# A nanobody against a hypersensitive response-inducing protein

The target is a hypersensitive response-inducing protein from leotiomyceta.

Target sequence: MKFFMTAVSAAAVASATAVFSVSDFSASCIPHSSQCSYSFGVLQPGTMETTPVQCSKMLTASGTSNLPDVTDGTCENSSRTWTVTRSDAGLVFTVSQQVTPSSFQTGTYTIPADQLAVATQPNAQVESYTGPTSFDLN

Starting nanobody, numbered sequentially: QVQLVESGGGLVQAGGSLRLSCAASRSITRILSYGWYRQAPGKQRELVADIFENGDINYADSVKGRFTIARDNAKNTAYLQMNSLKPEDTAVYYCNAFVRLGNFADLWGQGTQVTVSS

Here is the predicted structure of the unmutated complex.
């Protein structure tokens, strides 16, 4: 039995509902160290999900003390994965979740380069994220 | 304003042990790393050990196997267990912590003297 009235609401405002909502986002290289840390919570808005999934990774800095790319980001008790890729515009931050055996839902946000500060710490020059700790991935 | 307070320094004979503690003067929501540094007279400050929030630990070659760093996240405290002390371990020992207090902050203690007599 098939349902033909799949999308009769043609005037449905494409709600700007994000693919994911990020909270408590933190990214910094650690002074006096070769390590950098990424940490955040991620939630799928408009669903029954109310507790953000926690995701983090600590890894070796790019160059002297710059936030590195992440190709293999994972999350606690979740199949969500994430990546960070440096570009001229900043850091391209992506979270993906498998929706079916052959499809993924992906949200992206480019962290602007002007929100990545160097030398915000006394006695050490390290790259840190200085922007809002919450933002959407679309 | 948050300060780190070191304790546990003092005078000890070679071969002896000391345990240094580093406690924050206020509660801190998140501490990304602790580090112990030392500075002997006329020398540059050097890393002794550090420990990260993921549990990774590094030691200076000169202290490996003798010193142990630990952190107690519930108490916002780091420890340095110093065993088999040598006269060359004589220095002022400083605690460092990299923390998130709204923004990131790189905190330093005032230091505690460790003197190892031969």
């Amino acid at each position: 039995m098939k349902f033909f009235m799949t999308a009769v609401s043609a005037a449905a405002v494409a709600s700007a509902t994000a693919v994911f909502s990020v909270s408590d986002f933190s990214a910094s290289c650690i002074p006096h160290s070769s390590q950098c840390s990424y940490s955040f919570g991620v939630l799928q808005p408009g669903t029954m999900e109310t507790t953000p999934v926690q995701c983090s990774k600590m890894l070796t800095a790019s160059g002297t003390s710059n936030l590195p790319d992440v190709t293999d980001g994972t999350c606690e008790n979740s199949s969500r994965t994430w990546t960070v890729t440096r570009s001229d515009a900043g850091l391209v931050f992506t979270v993906s979740q498998q929706v079916t055996p052959s499809s993924f839902q992906t949200g992206t946000y480019t962290i602007p380069a002007d929100q990545l500060a160097v030398a915000t710490q006394p006695n050490a020059q390290v790259e840190s994220y200085t922007g809002p700790t919450s933002f959407d991935l679309n | 304003q948050v300060q780190l307070v070191e304790s546990g320094g003092g005078l000890v004979q070679a071969g002896g042990s000391l345990r240094l503690s580093c406690a924050a003067s206020r509660s801190i929501t998140r501490i990304l790393s602790y580090g112990w540094y030392r500075q002997a007279p006329g020398k540059q400050r050097e890393l002794v050990a550090d420990i990260f929030e993921n549990g990774d630990i590094n030691y200076a070659d000169s202290v490996k196997g003798r010193f142990t760093i630990a952190r107690d996240n519930a108490k916002n405290t780091a420890y340095l267990q110093m065993n088999s002390l040598k006269p060359e371990d004589t220095a002022v020992y400083y605690c460092n912590a990299f923390v998130r207090l709204g923004n990131f902050a790189d905190l330093w203690g005032q230091g505690t003297q460790v003197t190892v007599s031969s």

All structures and shifts in binding described here come from computation, and none has been checked by experiment.

## CDR3 and its partners in CDR1 and CDR2

N96Y makes the nanobody a far poorer predicted binder. N96, at the base of CDR3, only grazes the target's H32, yet with tyrosine there the model finds no reliable binding mode. The ring may be too bulky for this spot, so the starting sequence remains the working design.

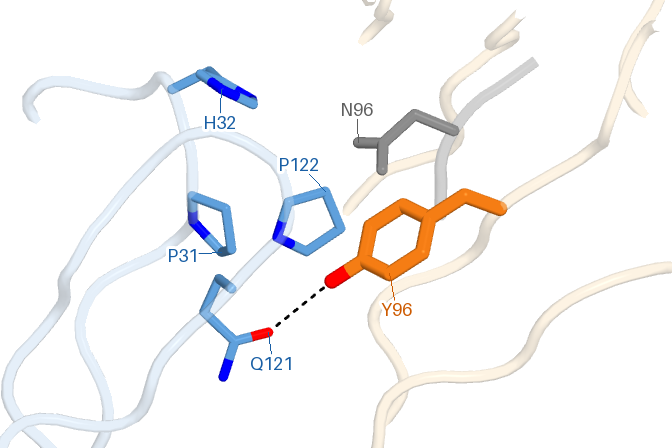
N96Y beside target P31, H32, Q121 and P122, with the old side chain gray, the new one orange and the target's residues blue. These views use one predicted model apiece and draw its polar contacts as dashes; the text counts only contacts that most of the models share.

The CDR3 mutant F104L/A105P is predicted to bind much worse, with no convincing placement on the target. Before the change, F104 lies against target A27, S28 and S128, while A105 makes no lasting contact. Leucine gives up a flat face suited to these small residues and proline restricts the backbone, and either could be responsible.

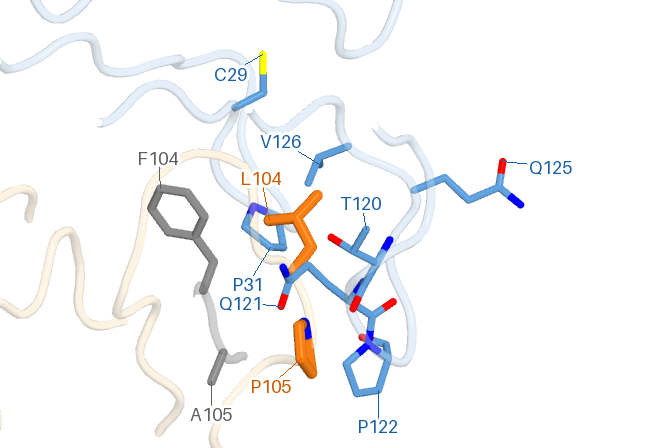
F104L/A105P, overlaid on the earlier pose, near target C29, P31, Q121 and V126.

R30Y/F104Y ranks far worse, and its complex is too uncertain to interpret. In the working design, R30 of CDR1 hydrogen-bonds to target S26 and S37, a job that suits arginine's long reach and multiple donors. Tyrosine may be unable to copy that, though the hydroxyl added at 104 could also be unwelcome.

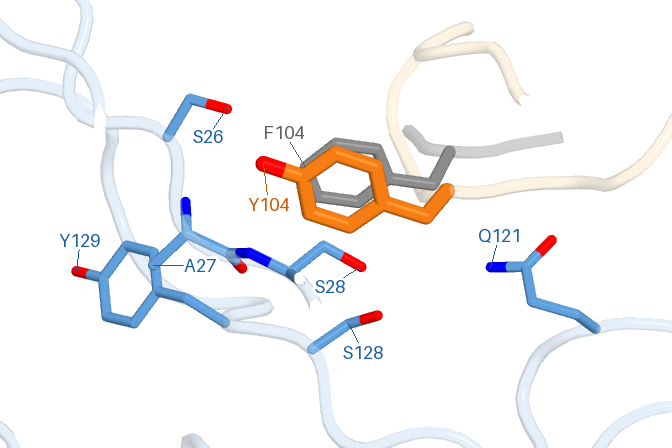
F104Y, overlaid on the earlier pose, with target S26, A27, S28 and S128.

With E53F/N96S, predicted binding is much worse and no dependable pose emerges. Phenylalanine cannot make the hydrogen bond that E53 of CDR2 forms with target S37, while serine shortens the side chain near target H32. Since serine is small, bulk cannot be a general explanation for trouble with mutants at 96.

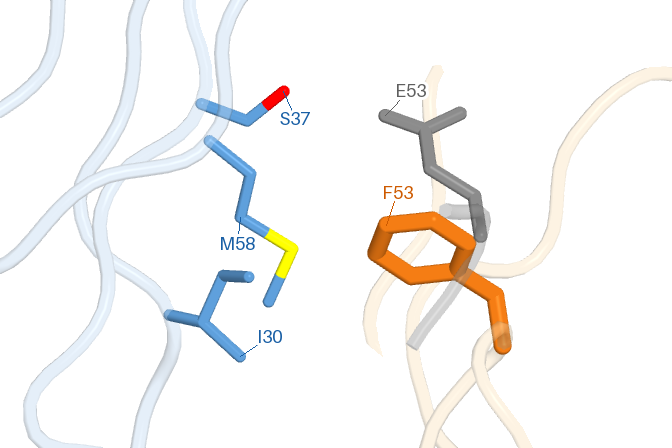
E53F near target I30, S37 and M58.

R30H/F104Y is also a far poorer predicted binder, without a settled position on the target. Histidine can hydrogen-bond but is probably too short to link target S26 and S37 as arginine does. Because F104Y is again present, the costs of the two changes cannot be separated.

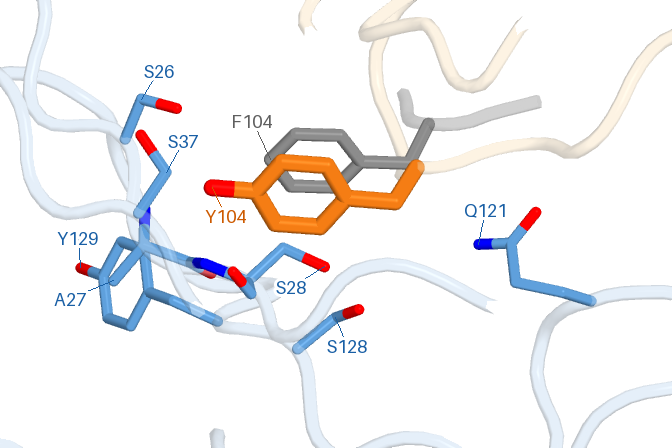
F104Y, overlaid on the earlier pose, among target S26, A27, S28, S37 and S128.

F98L/F104D ranks much worse, and the model cannot dock it reliably. The mutant removes both CDR3 phenylalanines: F98, which covers target S28, I30 and P31, and F104, which covers the neighboring strand residues. Less ring surface, along with a charge that would be costly to bury, plausibly accounts for the drop.

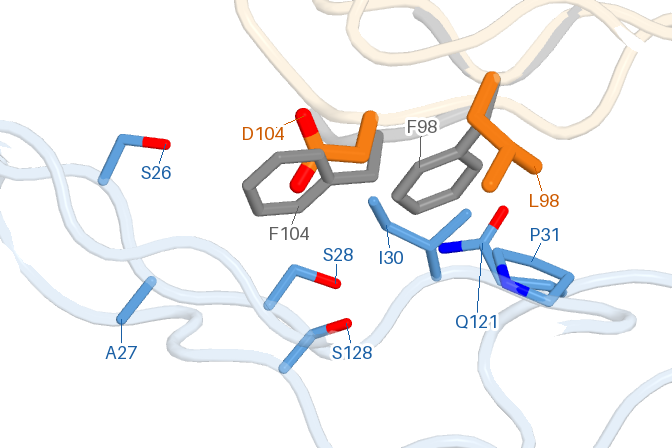
F98L/F104D, overlaid on the earlier pose, with target A27, S28, I30, P31 and S128.

## Around the target's I30–S33 loop

F52Y/D106Y is predicted to bind worse. In CDR2, Y52 keeps the phenylalanine's contacts with target I30, S33 and M58 and adds a hydrogen bond to that serine, but loses Q35. In CDR3, Y106 spreads over target P31, H32, Q121 and P122, giving up the aspartate's hydrogen bond to H32, and the nanobody's framework W108 also loses touch with that histidine. The disturbed arrangement around H32 may outweigh the new contacts, and neither change is kept.

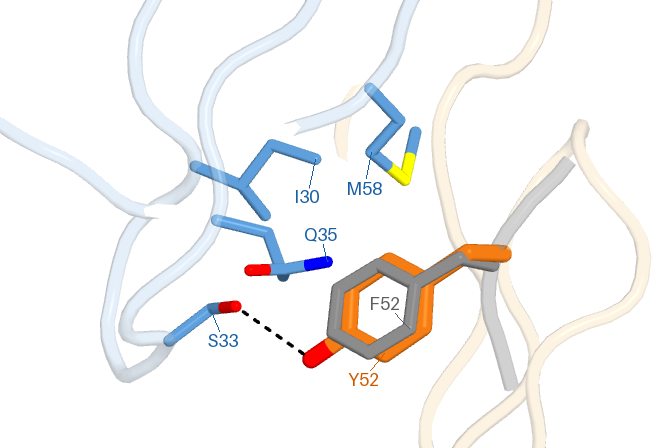
F52Y with target I30, S33, Q35 and M58.

S33V/R100Y is a better predicted binder and becomes the working design. The nanobody's S33, in CDR1, only brushes target I30, whereas valine packs against it, and neighboring L32 now does too. In CDR3, Y100 still rests on target S26 but lacks the arginine's hydrogen bond to the backbone of target F25. Fuller nonpolar cover for I30 is an attractive explanation, although the tyrosine may contribute.

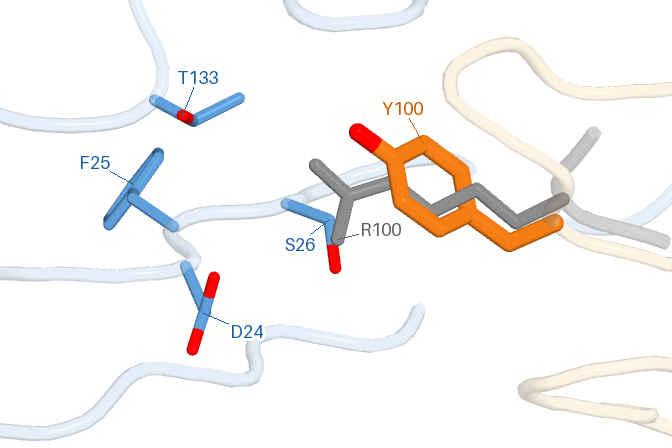
R100Y beside target D24, F25, S26 and T133.

## The target's S26–P31 stretch and the loops facing it

On this new background, F98T/F104Y ranks far worse and yields no trustworthy complex. F104 now lies along target S26, A27 and S28, and F98 continues the cover over I30 and P31. Threonine is probably too small to replace that ring, but the hydroxyl at 104 remains a suspect as well.

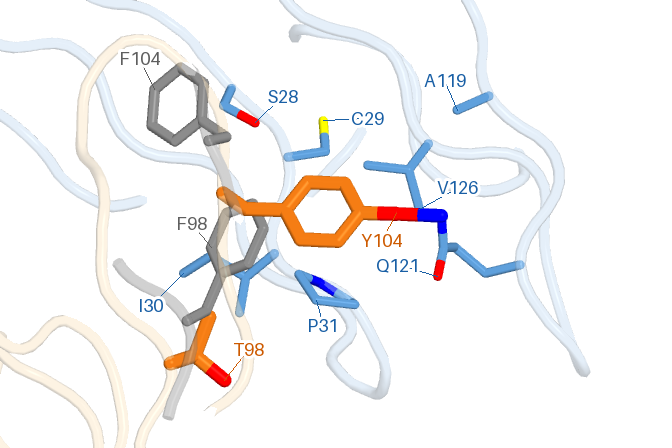
F98T/F104Y near target S28, I30, P31 and V126.

I28V/V99I is predicted to bind better, and both changes join the working design. Neither position 28 in CDR1 nor position 99 in CDR3 touches the target consistently, before or after, so contacts do not explain the gain. An indirect effect on loop shape is possible.

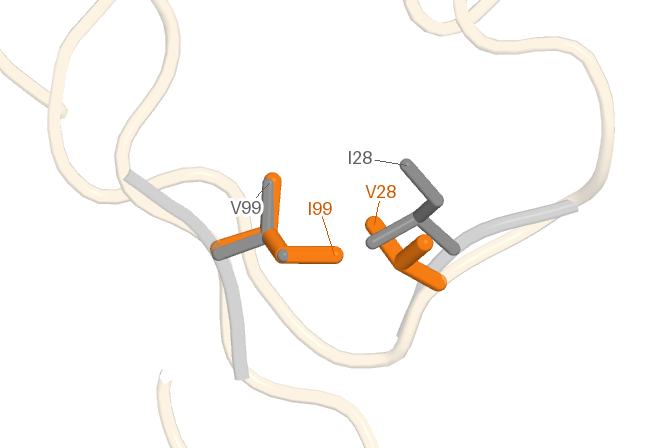
I28V/V99I, with no target residue close enough to be drawn.

F98Y, on its own, ranks better and is carried forward. The ring still lies on target S28, I30 and P31, and the tyrosine now also hydrogen-bonds to S28. Nearby, the nanobody's F104 regains contact with target S128. The gain can be assigned to this change, and the likely reason is that the hydroxyl finds a polar partner without sacrificing the ring's packing.

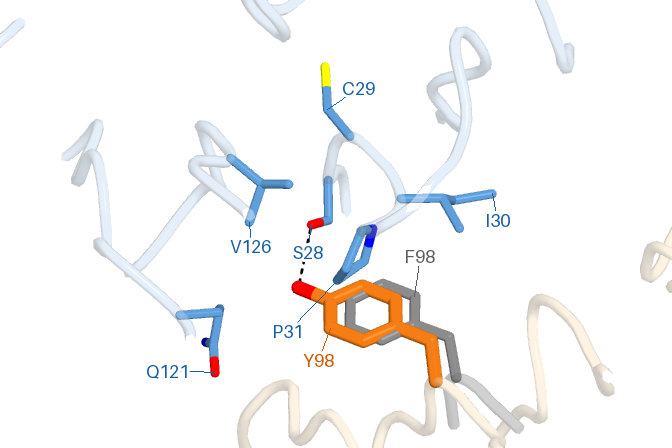
F98Y with target S28, C29, I30 and P31.

N54S/Y98W is a much poorer predicted binder. In CDR2, S54 touches target M58 as the asparagine did. W98 hydrogen-bonds to target S28 and the C29 backbone and packs on I30, P31 and V126, but no longer packs on S28. Elsewhere, the nanobody's L32 picks up target S37 while its F52 loses target Q35. These contacts do not obviously explain so large a drop; the bigger ring may shift the fit, or the shorter residue at 54 may matter. The working design keeps N54 and Y98.

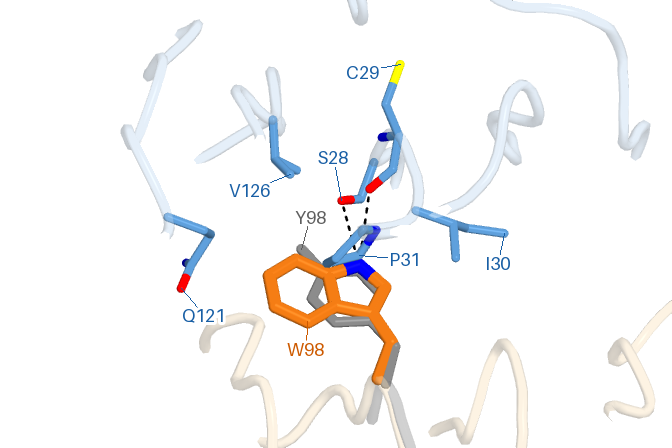
Y98W among target S28, C29, I30, P31 and V126.

For Y98T/D106P, predicted binding is far worse and the pose is unresolved. Threonine has a hydroxyl but no ring to cover target I30 and P31. Proline cannot reproduce the hydrogen bond from D106 to target H32 and may also distort CDR3.

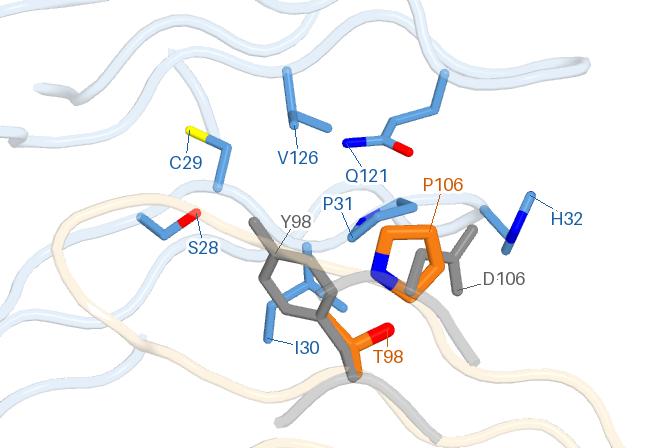
Y98T/D106P, overlaid on the earlier pose, with target S28, I30, P31 and H32.

R30S/Y98E ranks far worse, again with no reliable docking. In the working design, R30 hydrogen-bonds to target S26 and S37 and leans on S39, a span that serine is unlikely to cover. Glutamate at 98 would meanwhile bring a charge to the nonpolar target residues I30 and P31.

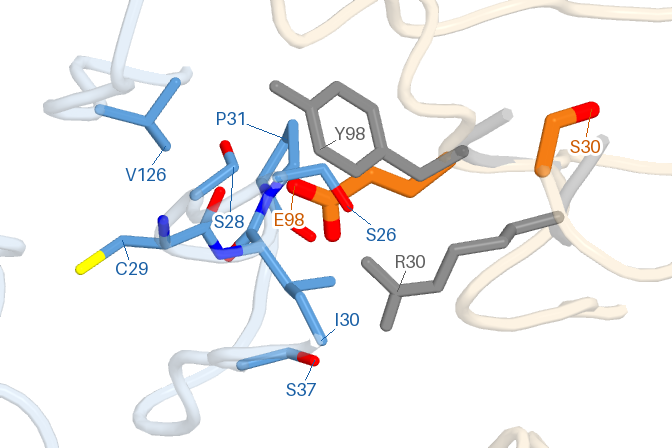
R30S/Y98E, overlaid on the earlier pose, near target S26, S28, I30, P31 and S37.

L32M/F104M is predicted to bind much worse, and its placement is uncertain. The nanobody's L32 packs on target I30, while F104 covers target S26, A27, S28 and S128. Methionine keeps both positions nonpolar, so the loss suggests that shape or rigidity matters at one or both.

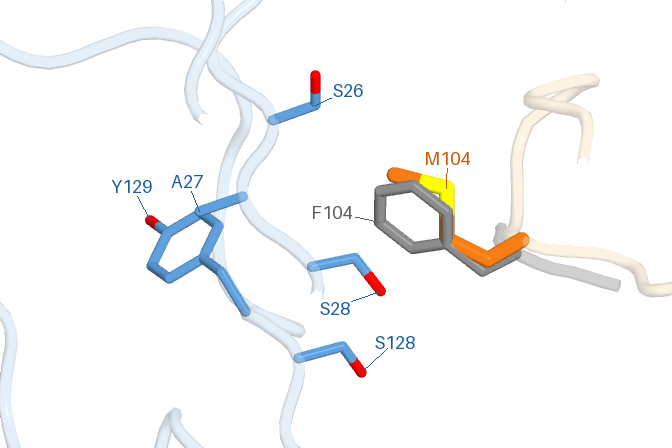
F104M with target S26, A27, S28, S128 and Y129.

## The overall interface

The best design carries I28V/S33V/F98Y/V99I/R100Y. It is a far better predicted binder than the starting nanobody, and its interface is modelled with confidence.

Final sequence: QVQLVESGGGLVQAGGSLRLSCAASRSVTRILVYGWYRQAPGKQRELVADIFENGDINYADSVKGRFTIARDNAKNTAYLQMNSLKPEDTAVYYCNAYIYLGNFADLWGQGTQVTVSS

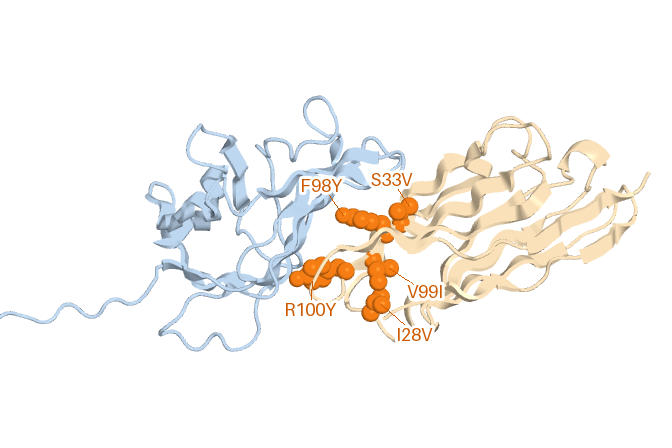
The whole final complex, with the target pale blue, the nanobody pale orange and the side chains that differ from the start as orange spheres.

## What this target wants from a binder

The predictions favor flat rings over the target's S26–P31 stretch. Tyrosine at nanobody position 98 has the clearest support, covering I30 and P31 while hydrogen-bonding to S28. Phenylalanine at 104 lies over the small strand residues, with Y100 resting on target S26. Every mutant that replaces F104 ranks far worse, although each carries a second change.

Target I30 appears to want nonpolar neighbors, supplied by the nanobody's L32, V33 and F52, with F52 and N54 also covering target M58. Polar contacts flank this patch. The nanobody's long R30 reaches target S26 and S37, and its D106 hydrogen-bonds to target H32, against which W108 packs. V28 and I99 are favored as a pair, without direct contact.

The predictions argue against tyrosine at nanobody position 96. More tentatively, since these changes come only in pairs, they disfavor non-aromatic residues or tryptophan at 98, and replacing R30, F104 or D106. Extra contacts alone are a poor guide: the favored designs add packing or a hydrogen bond while preserving the core of the existing fit.